Mutations in a minibinder designed against a Chloroflexota monooxygenase

The target is an antibiotic biosynthesis monooxygenase from Chloroflexota.

Target sequence: MITEIAIFTAVAGKEEELAQGIIRGLDVIRQHPECISAHVTRCIEQPGRFMVTNSWSTLEAHTVDFREGPLFPQWRSHITGLFEGAPEVFHYQAF

Starting binder sequence: GVETLIEILKFELRNSGDEQEALNSAINIIEEAYKNGELSSEDIVKIIKVLIEEIKDKSYKLDLLWFFKDKFEERASKEEKEEIKEILYKVYKD

Predicted complex (target, then binder):
Amino acid sequence: MITEIAIFTAVAGKEEELAQGIIRGLDVIRQHPECISAHVTRCIEQPGRFMVTNSWSTLEAHTVDFREGPLFPQWRSHITGLFEGAPEVFHYQAF
Amino acid sequence: GVETLIEILKFELRNSGDEQEALNSAINIIEEAYKNGELSSEDIVKIIKVLIEEIKDKSYKLDLLWFFKDKFEERASKEEKEEIKEILYKVYKD
């Protein structure tokens, strides 16, 4: 089991739109058979900063199967134009 | 100019110990320059074509291509869209 952490920073003035877009987009991510769970939390100190926390069966389930599959464009369509740059993404495993 | 920016971004990607960080920095620079009127959509496609060759990790190549699709595709010419589509196919096949 691998935990994905993806950080999104909203375009100024689009914070609520990004929040709702992520919530809707998580329903797309949850359709993937290797997605164990998907959640979003909002930074208290910087309310335009969001942390998406997803669990995957394997690293490749996210980085290959999901990202190269048909669900990825559906996920991105909910958040297109609402965040700055690219998301900051790292993967974590239990030790 | 565009050529100078390209050389700076290539250097950063080649010499970074963290390819994701270098790519995210490059994306921020490109987006800011575009917002300021310093780059055309043609310039952005030229930059992408060069940077795709410098990026080693397939996932980060895809991040760069999705950055284009998220931010610039609707304003890009038909020819520019075709160029990016061909690059995307090539990356997926690798």

All structures here are computer models, and every effect on binding is predicted from their interfaces rather than measured.

The first design carries E31S in binder helix 2 and S59E in helix 4. The starting binder has no reliable placement on the target, so neither original residue has a known partner. The pair can be thought of as a downgrade to predicted binding. The placement remains uncertain, and the starting binder stays the parent sequence, on which each new design is built.

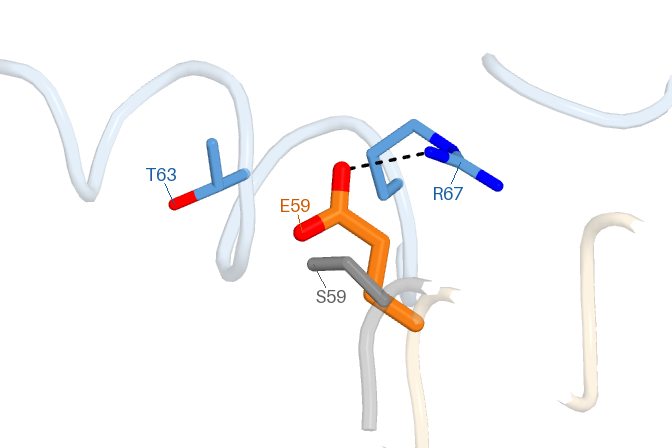
S59E near target T63 and R67, with the old side chain gray, the new one orange and target residues blue. These views use one predicted model apiece and draw its polar contacts as dashes; the text follows the consensus of the predictions, so the two can differ.

Q20V and D70A replace polar residues in the same helices, again with no established contacts. Introducing them decreases predicted affinity. The model still finds no dependable docking, leaving the loss unexplained.

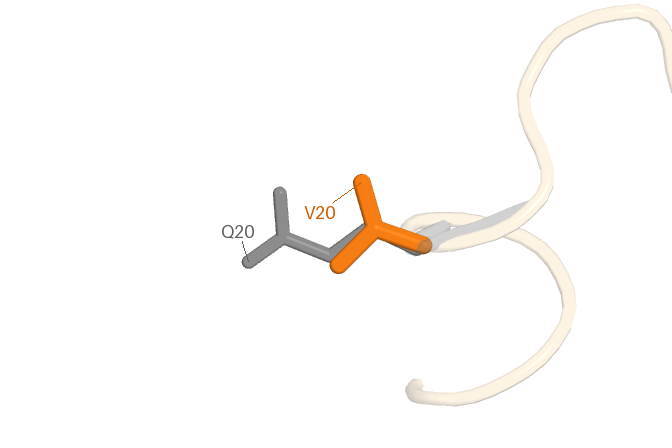
Q20V, with the old binder laid onto the new pose and no target residue close enough to draw.

I27Y adds an aromatic ring to helix 2 and W66Q removes one from helix 4, at positions whose partners are likewise unknown. Together they hurt modelled binding. No trustworthy interface emerges to show why.

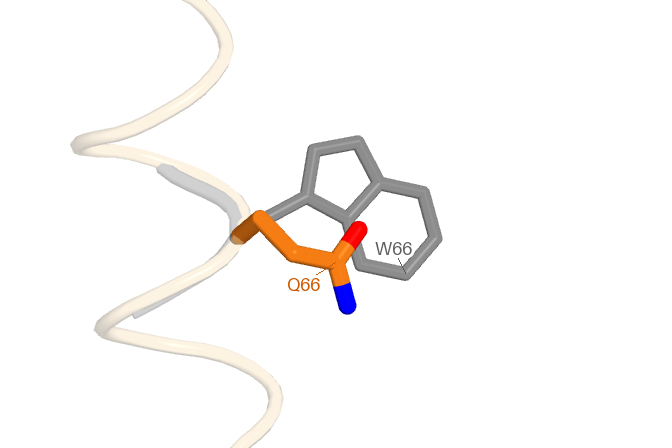
W66Q, with the old binder laid onto the new pose and no target residue near enough to show.

E31D shortens an acid, while K58L and S59H alter neighbors in helix 4. None of the old residues has an assignable contact. This set is a predicted downgrade, and the binding geometry stays unresolved.

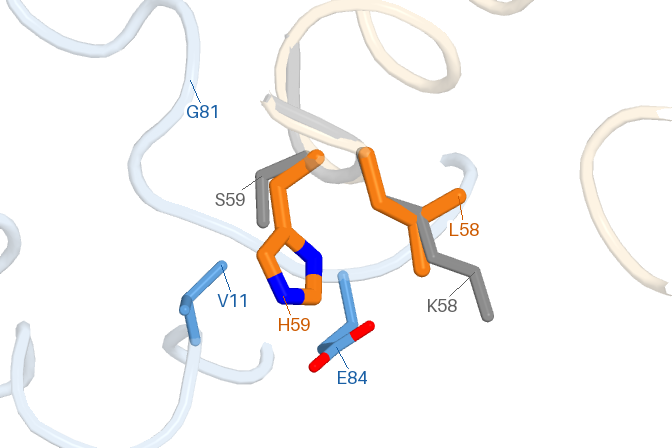
S59H and K58L with target V11, G81 and E84, the old binder laid onto the new pose.

L62G and D63Y exchange a leucine and an acid in helix 4, both without known partners, for glycine and tyrosine. Introducing them lowers computed affinity. The docking is still doubtful, though glycine's tendency to destabilize helices may contribute.

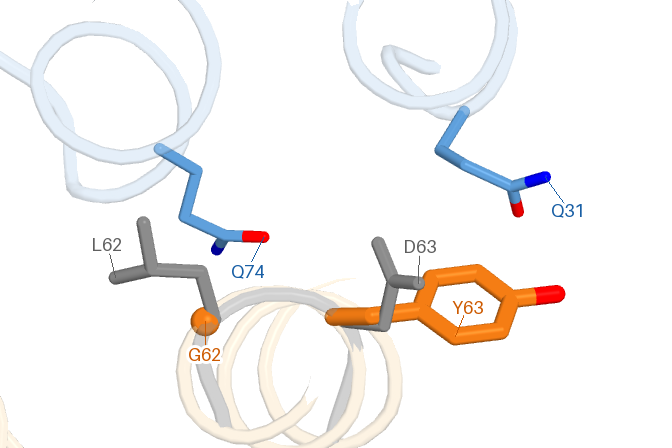
D63Y and L62G with target Q31 and Q74, the old binder laid onto the new pose.

D18V, in a binder loop, and K71H, in helix 4, remove charged residues with no defined contacts. The combination helps predicted binding and becomes the parent sequence. A credible interface now appears, in which binder H71 rests against target E84 and hydrogen bonds to the backbone of target G85. Binder V18 makes no lasting contact, so the histidine is the likelier cause, although the pair is not separated.

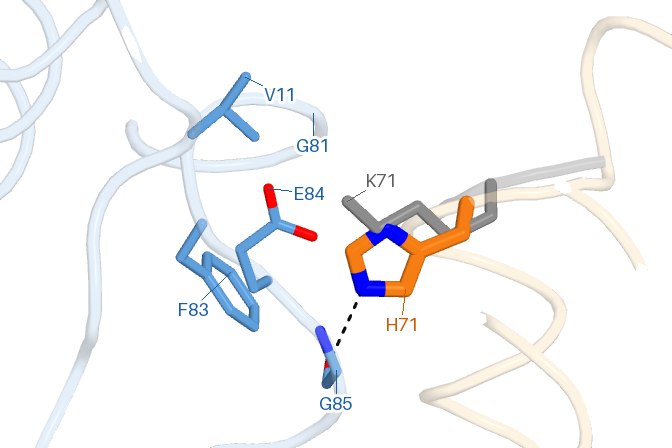
K71H beside target V11, G81, F83, E84 and G85.

The next design combines K35I, S59A and D70F. In the parent sequence, K35 forms a salt bridge with target E84, and the backbone of S59 hydrogen bonds to target R67. Binder D70 lies against target R76 and F83, pairs its charge with R76 and bonds backbone to backbone with G81. The set is a large downgrade to predicted binding. The binder no longer docks reliably, plausibly because hydrophobic side chains cannot replace the salt bridges.

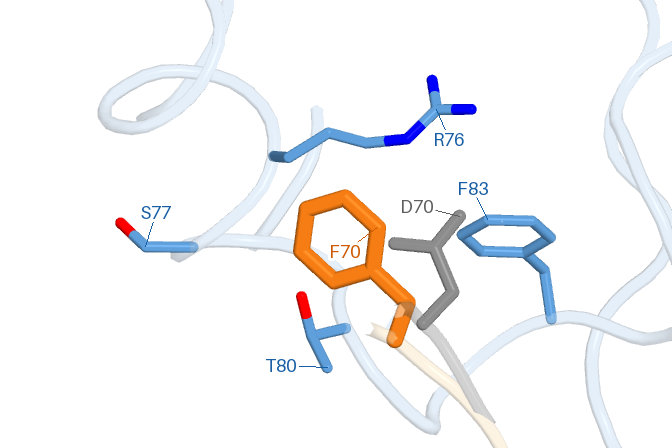
D70F with target R76, S77, T80 and F83, the variant laid onto the earlier design's pose.

E31Q and S59Q install glutamines. Binder E31 hydrogen bonds to the target's G85 backbone but sits close to the similarly charged E84, while S59 reaches target R67 through its backbone. Introducing the pair increases predicted affinity, and both join the parent sequence. Binder Q31 keeps the G85 bond without the repulsion. Binder Q59 leans on target T63 and hydrogen bonds to its backbone and to R67. Either the relieved repulsion or the longer polar reach could account for the gain.

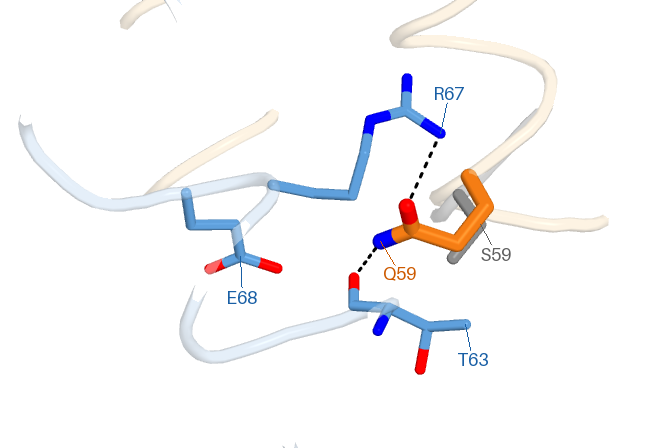
S59Q beside target T63, R67 and E68.

D63I, W66F and D70E all alter helix 4. Binder D63 forms a salt bridge with target R67, W66 covers target F72, P73 and R76, and D70 engages target R76, T80, G81 and F83. These mutations hurt modelled binding. The binder adopts a different pose, with I63 against target P73, R76 and T80, F66 against P73 and Q74, and E70 only grazing R24 and H78. The new packing apparently fails to repay the lost arginine salt bridges.

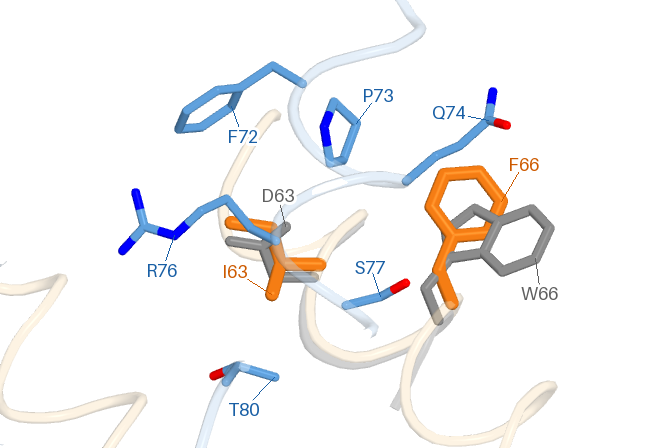
W66F and D63I with target F72, P73, Q74, R76, S77 and T80, the old binder laid onto the new pose.

Q31R, D63E and K69H change the binder residues that, respectively, bond to target G85, pair with R67 and brush T80. They amount to a large predicted downgrade. No dependable pose survives. Glutamate preserves the charge at position 63, so side-chain length may matter there, but the other mutations could equally be responsible.

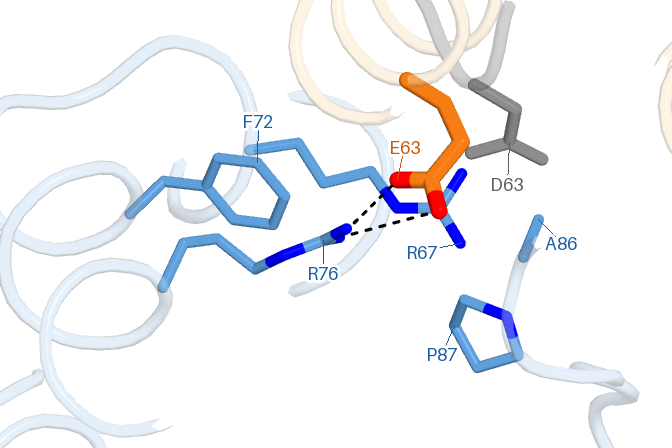
D63E with target R67, F72, R76, A86 and P87.

K35H and W66Y replace the lysine paired with target E84 and the tryptophan lying across target F72, P73 and R76. Introducing them sharply decreases computed affinity. Binder H35 hardly reaches E84, Y66 retains only F72, and binder H71 also loses its packing on E84. A shorter, mostly uncharged histidine and a smaller aromatic ring probably both weaken the fit.

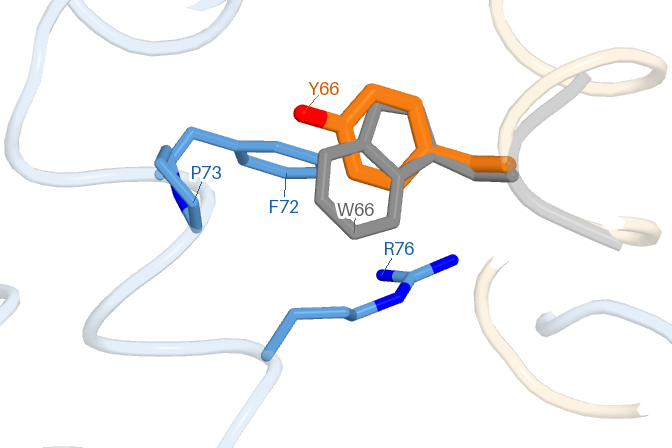
W66Y beside target F72, P73 and R76.

H71Q replaces the histidine that meets target E84 and G85, and Y92W enlarges a helix 5 residue resting on target E68. The pair greatly hurts predicted binding. The placement becomes uncertain, which may reflect loss of the histidine ring, crowding by tryptophan, or both.

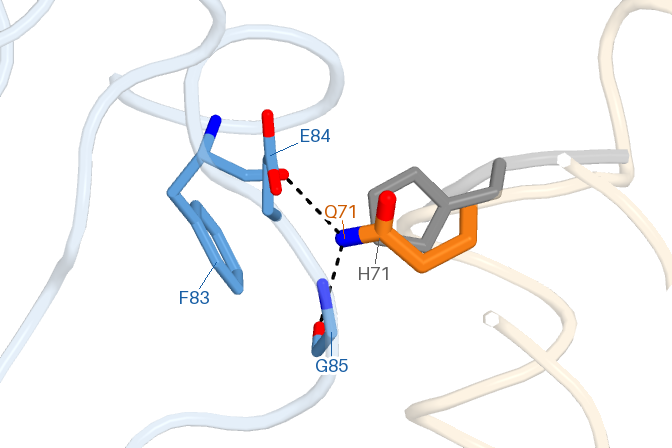
H71Q near target F83, E84 and G85.

Q20K and N24S lie in helix 2. Binder Q20 hydrogen bonds to the backbone of target V89 and lies against V89 and F90, while N24 skims target A86, P87 and E88. This design is a downgrade to expected binding. Binder K20 keeps the hydrogen bond and the F90 contact but not the V89 packing, and S24 holds no steady contact. Binder I27 gains target A86, yet a looser fit along the target strand may outweigh this.

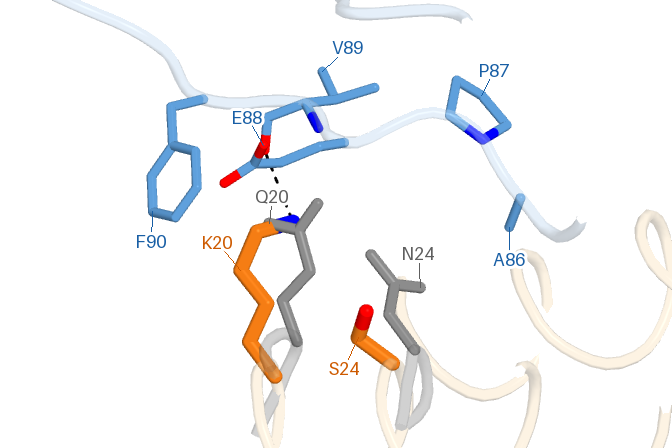
Q20K and N24S beside target A86, P87, E88, V89 and F90.

I27N and Q31H both face target G85, which I27 packs against and Q31 hydrogen bonds to. Introducing them greatly reduces predicted affinity. The model cannot place this binder with confidence. Glycine leaves its backbone exposed, and a nonpolar cover beside a flexible amide may suit that surface better than these replacements.

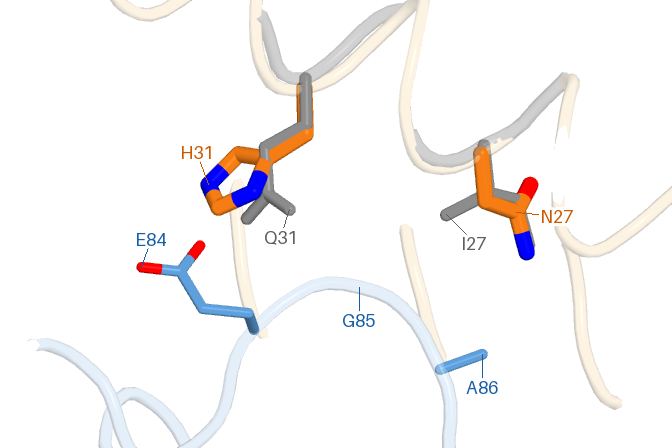
I27N and Q31H with target E84, G85 and A86, the variant laid onto the earlier design's pose.

N15T, K69F and K85E fall in binder helices 1, 4 and 5. Only K69 approaches the target, brushing T80. The set helps modelled binding and enters the parent sequence. Binder F69 touches T80 just as lightly, and T15 and E85 make no persistent contact, so the contacts do not explain the gain.

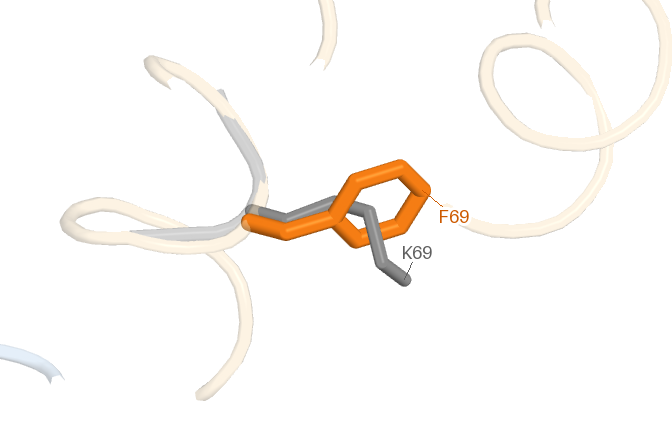
K69F, with no target residue close enough to draw.

N24V and I27S replace an asparagine that skims target A86 and E88 and the isoleucine on target G85. They represent a predicted downgrade. Binder V24 packs against target E88, and S27 meets G85 and A86, bonding to the A86 backbone. Binder V18 gains target F90, while Q20 moves its hydrogen bond from V89 to P87 and settles against E88. However, binder Q59 loses its hydrogen bonds to target T63 and R67, suggesting that the gains along helix 2 come at the expense of helix 4.

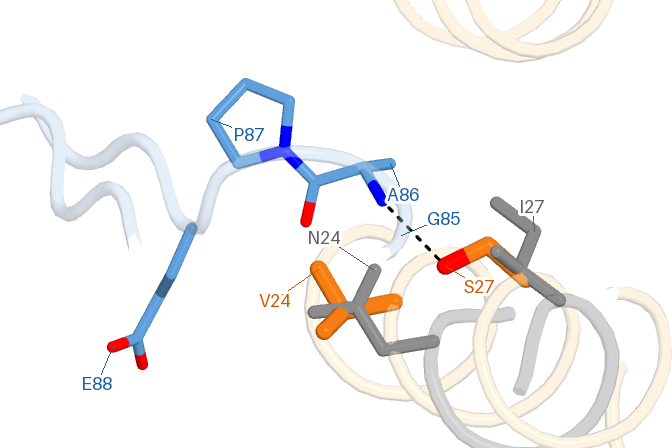
I27S and N24V beside target G85, A86, P87 and E88.

I27S again replaces the isoleucine on target G85, now alongside S77T in a binder loop with no stable target contact. Introducing this pair strongly decreases computed affinity. Neither S27 nor T77 holds a contact. Serine's contacts thus seem to depend on its context, and the isoleucine's bulk may be needed to seat the helix consistently.

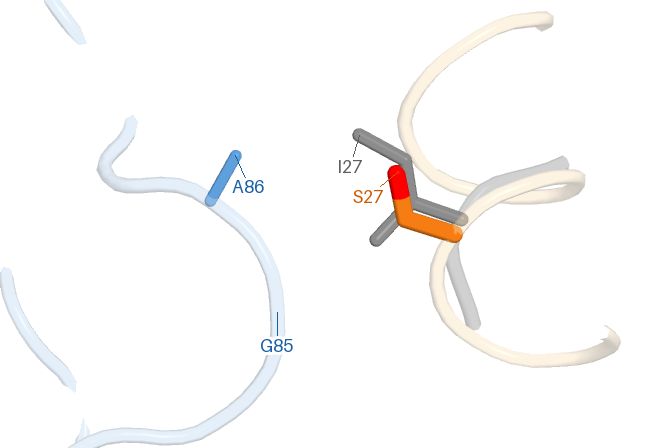
I27S near target G85 and A86.

K35R exchanges the lysine paired with target E84 for another base, and Y60I alters a helix 4 residue with no lasting target contact. Predicted binding is about unchanged, and the parent sequence is retained. Binder R35 preserves the salt bridge, consistent with a need for a long, positive side chain, while I60 stays out of contact. Binder Q20 loses its V89 bond and F90 packing, and H71 its packing on target E84, with no clear net cost.

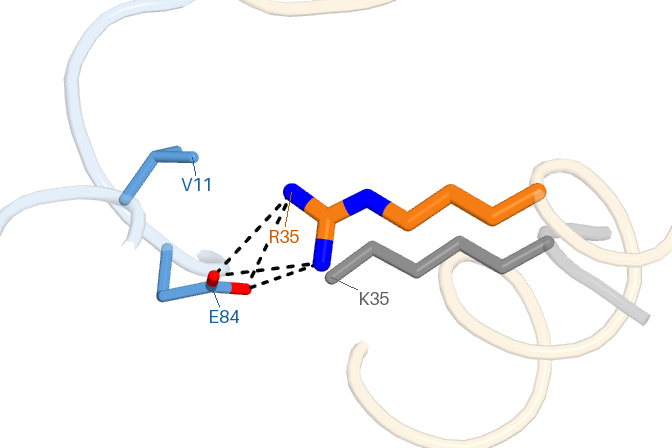
K35R beside target V11 and E84.

The best design overall carries N15T, D18V, E31Q, S59Q, K69F, K71H and K85E. Its predicted binding is far better than that of the starting binder, and its interface is modelled with confidence.

Final binder sequence: GVETLIEILKFELRTSGVEQEALNSAINIIQEAYKNGELSSEDIVKIIKVLIEEIKDKQYKLDLLWFFFDHFEERASKEEKEEIEEILYKVYKD

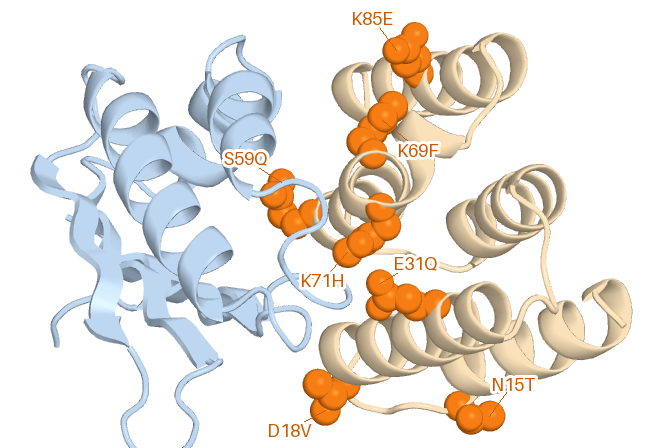
The final complex, with the target pale blue, the binder pale orange and side chains that differ from the start as orange spheres.

The predictions favor a binder that grips the target's T63 to R76 region and the loop and strand running on to F90. At the loop, they favor a long, positive side chain at binder position 35 for target E84, and histidine at 71 against E84 and the G85 backbone. Target G85 also takes a neutral amide at binder position 31 and hydrophobic packing from binder I27 and F67. Glutamine at binder position 20 meets the V89 backbone and F90 on the target strand.

Toward the target's helices, the models favor aspartates at binder positions 63 and 70 for R67 and R76, tryptophan at 66 across F72, P73 and R76, and glutamine at 59 for T63 and R67. Binder L62 packs against R67, while binder K58 and Y92 meet target E68.

Because every design changes several residues, these preferences remain inferences. The predictions argue against an acid facing target E84, loss of the positive charge at binder position 35, a small polar residue at 27, a smaller side chain at 66, and replacement of either aspartate at 63 or 70, even by glutamate.